A phenylalanine on a beta strand, with tyrosines nearby, marks this site on the UEV domain-containing protein of Didymodactylos carnosus. The binder is a nanobody. Every structure and binding outcome here is a prediction, with no experiment behind it.

Target: MAKQSQNEIDTMITKVKPKNRDLIRRDIMQALQRPASNLLLKINPYYFNDGSFKDLLCLAGTVAVNYKGNRYNIPIEIWLTDDHPNNPPMCYVKPTPDMYIAASANVESDGHIVIPYLKSWRHPSSDLANLIAQMSDVFGIQPPVYSNPSGANVARTPYPTQGRHI

Starting nanobody: EVQLQASGGGLVQAGGSLRLSCAASGSGFRILAMAWYRQSPGKERELVAKSGKKSTYYADSVKGRFTISNDAAKNTVDLQMNSLKPEDTAVYYCNAGFRRYGGPPTDVEEVWGQGTQVTVSS

Predicted structure:
């Protein structure tokens, strides 16, 4: 995957004009430099439940997990609020067409990630790099997605299969 | 499948008015926002106005002259363009952001209508 230059990242931050530009830039850069993450920064419209919308910075791609001795790449999005890092990011599992959300205490049926690290988010002790590490740990114990064995596309995306799915 | 049909373009003298209309058709989705973009030759497509349930956006170049309105029951969006200037000459495109029923909240898709020419003569 091609890495984004610092200039590309700075251009996106300048376009979005978040309230805490220096803090958000540092947090993004630290998250993107993690060796286990495969994320890219994007600008996309976010639609809030109250019917409002705003273009936000979003880290999108995969996070690596180890589940029962095997490595898997879990598709996710991390959406940064206008006041990041003062508020927790909005995080989602983004299933591909051949996978399904495995709802749990840590992920809602719509893919919304609700792990304890996000619930207790507090700047400056919380940051994106540690959030990604927490996702890897939590989802390594209980993955947030599975593929249907009868329709599984094992060659494309190595995801855990639901062993008793018949 | 979601399709957009735009209408209302044409030729008008400077200082005049036009009203563009766009209707979304299809089923199995919820429209989150509808927008008008425009593109002049040799320039990038630019957002002119965007209307969601509780949000409205206008480009600085059209504030006070253009009014966007939507009808969620009909899935239509209109752009009332007043005090038109030659600089407003462009192909105007309707755009909709939508979510399919049952999908994740960030699974927003976009669809584009056919462009409609607006020409403002001096």
């Amino acid at each position: 995957m091609a890495k984004q230059s610092q200039n590309e990242i700075d251009t996106m931050i300048t376009k979005v004009k978040p309230k805490n530009r220096d803090l958000i830039r540092r947090d993004i850069m630290q998250a993107l430099q993690r060796p286990a993450s495969n994320l890219l920064l994007k600008i996309n419209p976010y639609y809030f439940n109250d019917g409002s919308f705003k273009d936000l910075l979003c880290l999108a791609g995969t996070v690596a997990v180890n589940y029962k001795g095997n490595r898997y790449n879990i598709p996710i999005e991390i959406w940064l609020t206008d006041d990041h890092p003062n508020n927790p990011p909005m995080c989602y599992v983004k299933p591909t067409p051949d996978m399904y959300i495995a709802a749990s205490a840590n992920v809602e049926s719509d893919g919304h990630i609700v792990i304890p690290y996000l619930k207790s988010w507090r700047h400056p002790s919380s940051d994106l790099a540690n959030l990604i590490a927490q996702m890897s740990d939590v989802f390594g114990i209980q993955p947030p997605v599975y593929s249907n064995p009868s329709g599984a596309n094992v060659a494309r995306t190595p995801y855990p299969t639901q062993g008793r799915h018949i | 499948e979601v399709q957009l049909q735009a209408s209302g373009g044409g030729l008008v003298q400077a200082g005049g008015s036009l009203r563009l209309s766009c209707a979304a058709s299809g089923s199995g989705f919820r429209i989150l926002a509808m927008a008008w973009y425009r593109q002049s030759p040799g320039k990038e497509r630019e957002l002119v106005a965007k209307s969601g349930k509780k949000s409205t956006y206008y480009a600085d170049s059209v504030k006070g002259r253009f009014t966007i309105s939507n009808d969620a029951a009909k899935n239509t969006v209109d752009l009332q363009m007043n005090s038109l200037k030659p600089e407003d000459t462009a192909v105007y495109y309707c755009n909709a952001g939508f979510r399919r029923y049952g999908g994740p909240p960030t699974d927003v898709e976009e669809v584009w209508g056919q462009g409609t020419q607006v020409t403002v003569s001096s």

Numbering runs sequentially along each chain, without an antibody scheme. Initially, the binder's CDR1 loop rests on target Tyr47 and Phe53, CDR2 lies along Asp50 to Phe53, and CDR3 reaches Tyr47, Tyr92, Lys94 and Asp110. All mutations are in the binder, and each mutant is compared with the parent sequence, the best design so far.

## Mutant 1

Problem: Rate glycine 52 to serine plus tyrosine 57 to arginine, both in CDR2, as positive, negative or null for affinity.

Solution: Positive, by prediction. Gly52 only grazed the target, and Tyr57 had no lasting contact. Ser52 hydrogen-bonds to the target's Gly51 backbone, Arg57 forms a salt bridge with target Asp55, and both lean on target Phe53. Both mutations enter the parent sequence.

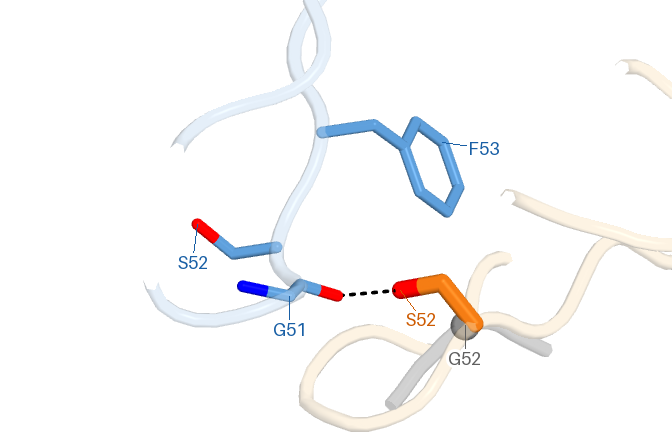
Glycine 52 to serine, old side chain gray and new orange, with target Gly51, Ser52 and Phe53 in blue. Throughout, dashed lines are the polar contacts of just the one model drawn; the text counts only contacts that most of the models share.

## Mutant 2

Problem: Does arginine 57 to tyrosine improve binding over the parent sequence?

Solution: No, predicted binding declines. Tyrosine loses the salt bridge and only brushes target Phe53, although binder Thr106 gains a hydrogen bond to the target's Asp110 backbone. The rigid ring may fit poorly here. Arg57 stays.

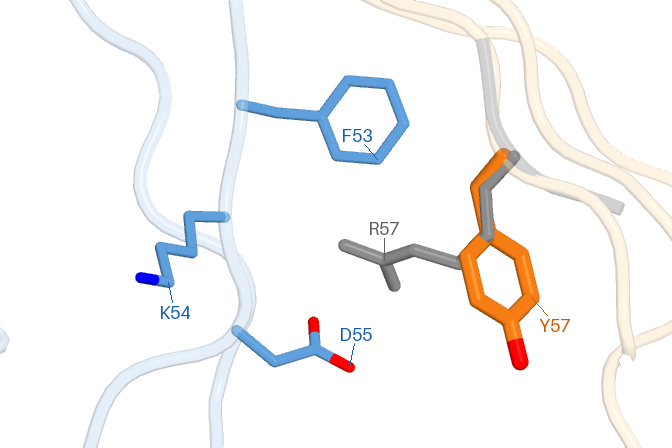
Arginine 57 to tyrosine, near target Phe53 and Asp55.

## Mutant 3

Problem: Does binding get worse or better with threonine 106 to aspartate, in CDR3?

Solution: Much worse, as modelled. Thr106 touches target Tyr92 and Asp110 and hydrogen-bonds to Lys94 through both side chain and backbone. The mutant has no reliable pose. Despite that lysine, a negative charge may be unwelcome near target Asp110.

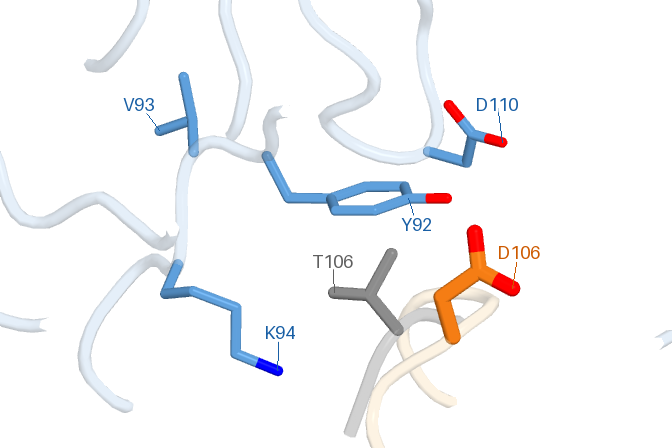
Threonine 106 to aspartate, near target Tyr92, Lys94 and Asp110.

## Mutant 4

Problem: Is arginine 57 to aspartate plus proline 105 to methionine worth synthesizing for tighter binding?

Solution: No, it is predicted to bind far worse, and cannot be placed with confidence. Asp57 might repel target Asp55, while methionine replaces a rigid CDR3 proline resting on target Asp110. Either could be responsible.

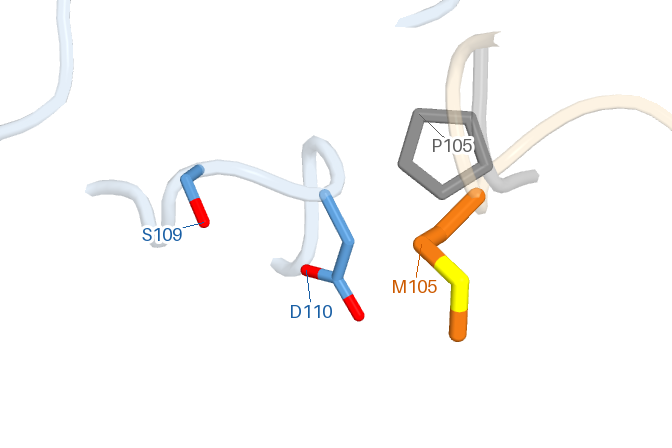
Proline 105 to methionine, overlaid on the parent's pose near target Ser109 and Asp110.

## Mutant 5

Problem: Is lysine 50 to tryptophan, in CDR2, positive, negative or null for affinity?

Solution: Strongly negative, by prediction. Lys50 lies against target Tyr47 and Phe53 and hydrogen-bonds to the tyrosine. No dependable pose emerges with tryptophan, which is probably too bulky for that space.

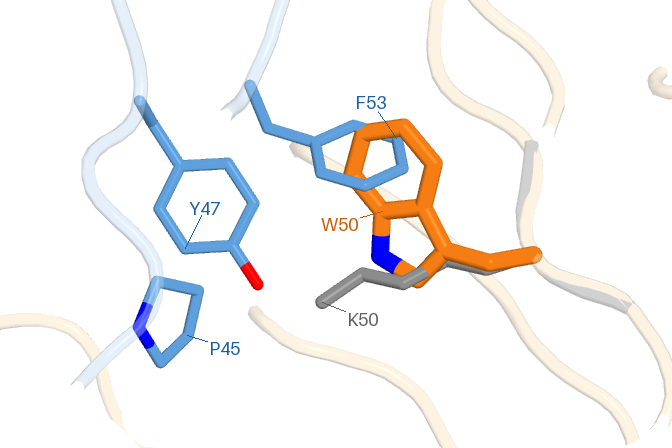
Lysine 50 to tryptophan, overlaid on the parent's pose near target Tyr47 and Phe53.

## Mutant 6

Problem: Does serine 55 to proline plus aspartate 107 to leucine improve binding?

Solution: No, modelled binding falls sharply, leaving the pose uncertain. Proline lacks the hydroxyl of Ser55, which hydrogen-bonds to the target's Phe53 backbone. Leucine cannot replace Asp107's salt bridge with target Lys94. The two effects cannot be separated.

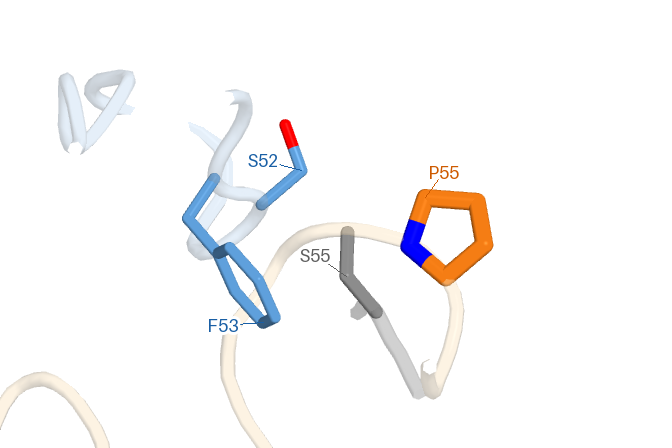
Serine 55 to proline, overlaid on the parent's pose near target Ser52 and Phe53.

## Mutant 7

Problem: Does arginine 57 to glutamine make binding worse or better?

Solution: Neither, by prediction. Glutamine only skims target Phe53 and Asp55, so arginine's salt bridge appears dispensable. The parent sequence stands.

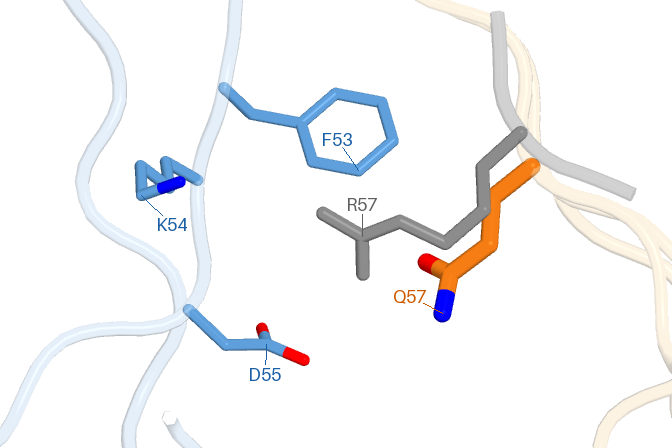
Arginine 57 to glutamine, near target Phe53 and Asp55.

## Mutant 8

Problem: If tighter binding is the goal, is lysine 54 to histidine worth making?

Solution: No, expected binding is far weaker. Lys54, in CDR2, pairs backbone to backbone with target Gly51 and touches target Ser52. The mutant finds no convincing pose, perhaps because a short ring cannot lie along the target as lysine does.

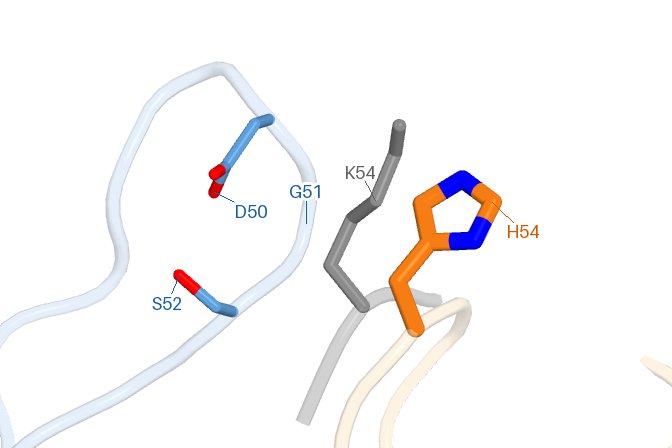
Lysine 54 to histidine, near target Asp50, Gly51 and Ser52.

## Mutant 9

Problem: Rate arginine 57 to isoleucine as positive, negative or null.

Solution: Null, as computed. Isoleucine keeps the packing against target Phe53 without a salt bridge, again suggesting that charge is optional here. Arg57 remains.

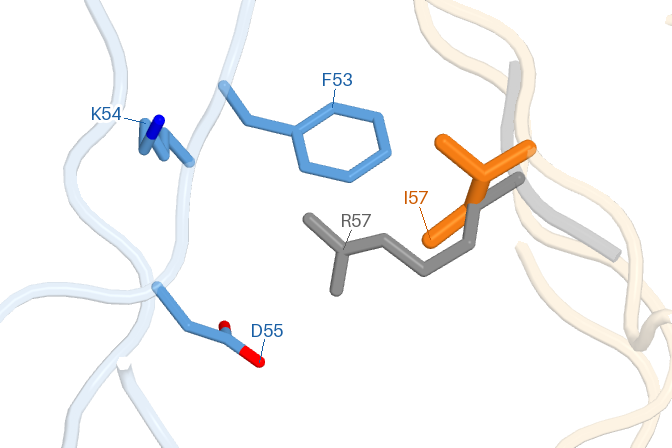
Arginine 57 to isoleucine, near target Phe53 and Asp55.

## Mutant 10

Problem: Compared with the parent sequence, does glycine 103 to serine improve binding?

Solution: Yes, predicted binding improves. Neither residue at this CDR3 position keeps in touch with the target, so contacts offer no explanation. Serine might restrain the loop, and it joins the parent sequence.

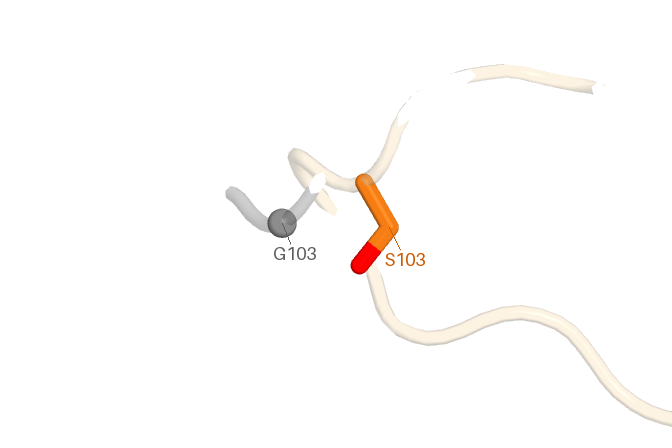
Glycine 103 to serine, with no target residue close enough to draw.

## Mutant 11

Problem: Is binding worse or better with serine 55 to glutamate plus arginine 100 to proline?

Solution: Far worse, by prediction. Glu55 keeps the packing and hydrogen bond with target Phe53 but loses touch with target Ser52. Position 100 has no stable contact either way. These small differences hardly explain the drop, though proline might distort CDR3.

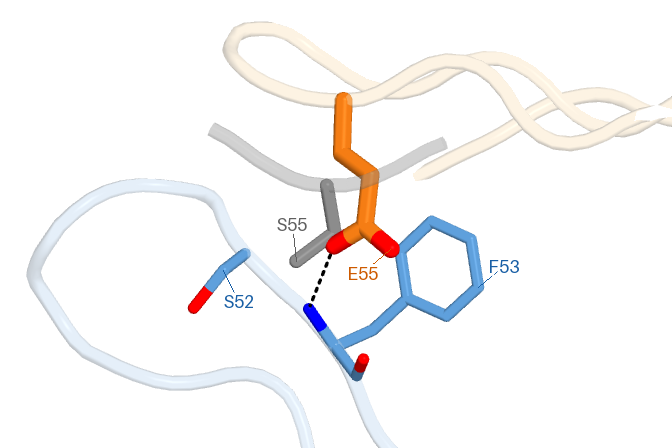
Serine 55 to glutamate, near target Ser52 and Phe53.

## Mutant 12

Problem: Is threonine 106 to leucine worth synthesizing for tighter binding?

Solution: No, it is expected to bind worse. Leucine keeps target Tyr92 and reaches Tyr46, but both hydrogen bonds to Lys94 vanish, and binder Lys54 leaves target Asp50. Extra hydrophobic contact apparently cannot replace a small, neutral hydrogen-bonding residue.

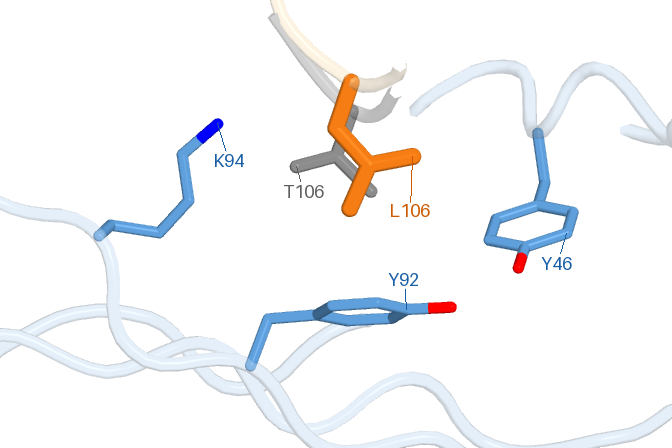
Threonine 106 to leucine, near target Tyr46, Tyr92 and Lys94.

## Mutant 13

Problem: Is lysine 53 to aspartate plus aspartate 107 to arginine positive, negative or null?

Solution: Negative, as modelled. Position 53 loses its backbone hydrogen bond to target Gly51, and binder Lys54 again leaves target Asp50. Position 107 trades a faint contact with target Lys94 for one with Pro95. Either charge reversal could bring like charges together, near target Asp50 or Lys94.

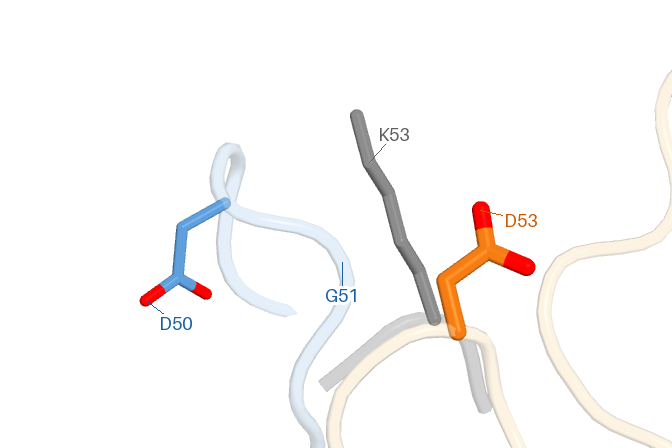
Lysine 53 to aspartate, near target Asp50 and Gly51.

## Mutant 14

Problem: Does lysine 54 to histidine plus threonine 106 to asparagine improve binding?

Solution: No, predicted binding drops steeply. With no trustworthy pose, the parent's hydrogen bonds to target Gly51 and Lys94 cannot be traced. His54 alone did similar damage, so this says little about asparagine.

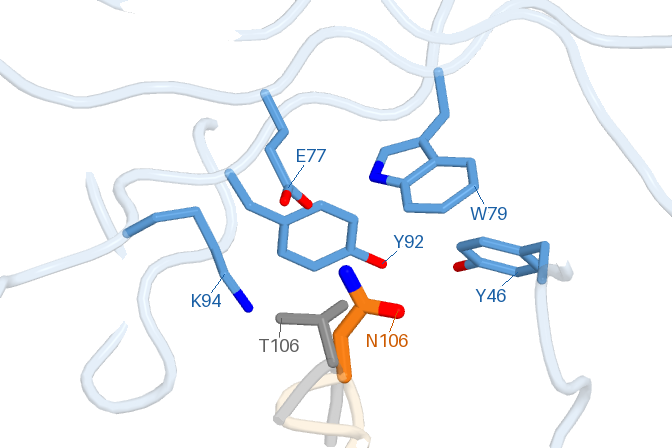
Threonine 106 to asparagine, near target Glu77, Tyr92 and Lys94.

## Mutant 15

Problem: Does binding get worse or better with threonine 56 to serine plus proline 104 to serine?

Solution: Better, by prediction. Position 56 makes no lasting contact either way. Where Pro104 grazed target Asp110, Ser104 hydrogen-bonds to its backbone, although binder Thr106 loses its backbone bond to target Lys94. The new bond may explain the gain, but neither mutation is tested alone. Both are kept.

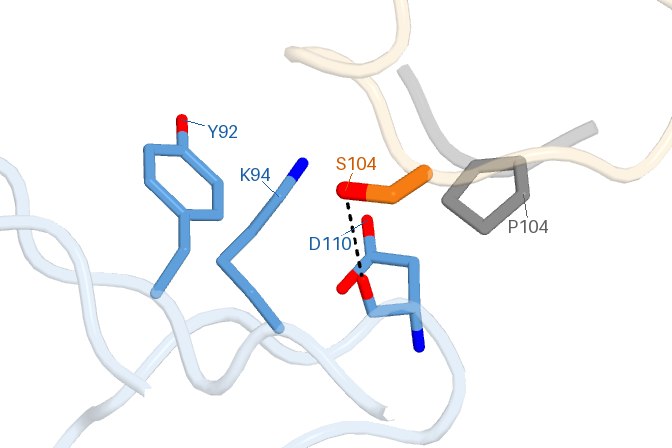
Proline 104 to serine, near target Tyr92, Lys94 and Asp110.

## What the target wants

Mutant 15 is the overall best: EVQLQASGGGLVQAGGSLRLSCAASGSGFRILAMAWYRQSPGKERELVAKSSKKSSRYADSVKGRFTISNDAAKNTVDLQMNSLKPEDTAVYYCNAGFRRYGSSPTDVEEVWGQGTQVTVSS

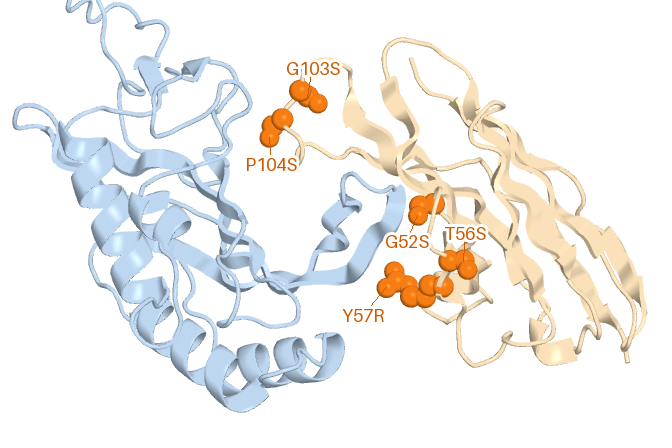
The final complex, target pale blue and binder pale orange, with side chains that differ from the start as orange spheres.

It carries Ser52, Ser56, Arg57, Ser103 and Ser104, and is predicted to bind far better than the start, with a moderately confident interface.

Around target Tyr47 and Phe53, the predictions favor slender binder Lys50 and small Ser52 and Ser55, with Leu32, Ala33 and Val108 covering the tyrosine. Binder Lys53 and Lys54 pair with the target's Gly51 backbone, and Lys54 forms a salt bridge with target Asp50. Position 57 accepts arginine, glutamine or isoleucine.

In CDR3, they favor Thr106, which now nestles against target Tyr46, Trp79 and Tyr92 and hydrogen-bonds to Glu77 and Lys94. Binder Ser104 and Pro105 meet target Asp110, Asp107 pairs with target Lys94, and Ser103 seems to help indirectly.

The predictions argue against tryptophan at binder position 50, histidine at 54, tyrosine at 57, and aspartate or leucine at 106. Charge reversals and new prolines also look risky, though they appear only in double mutants.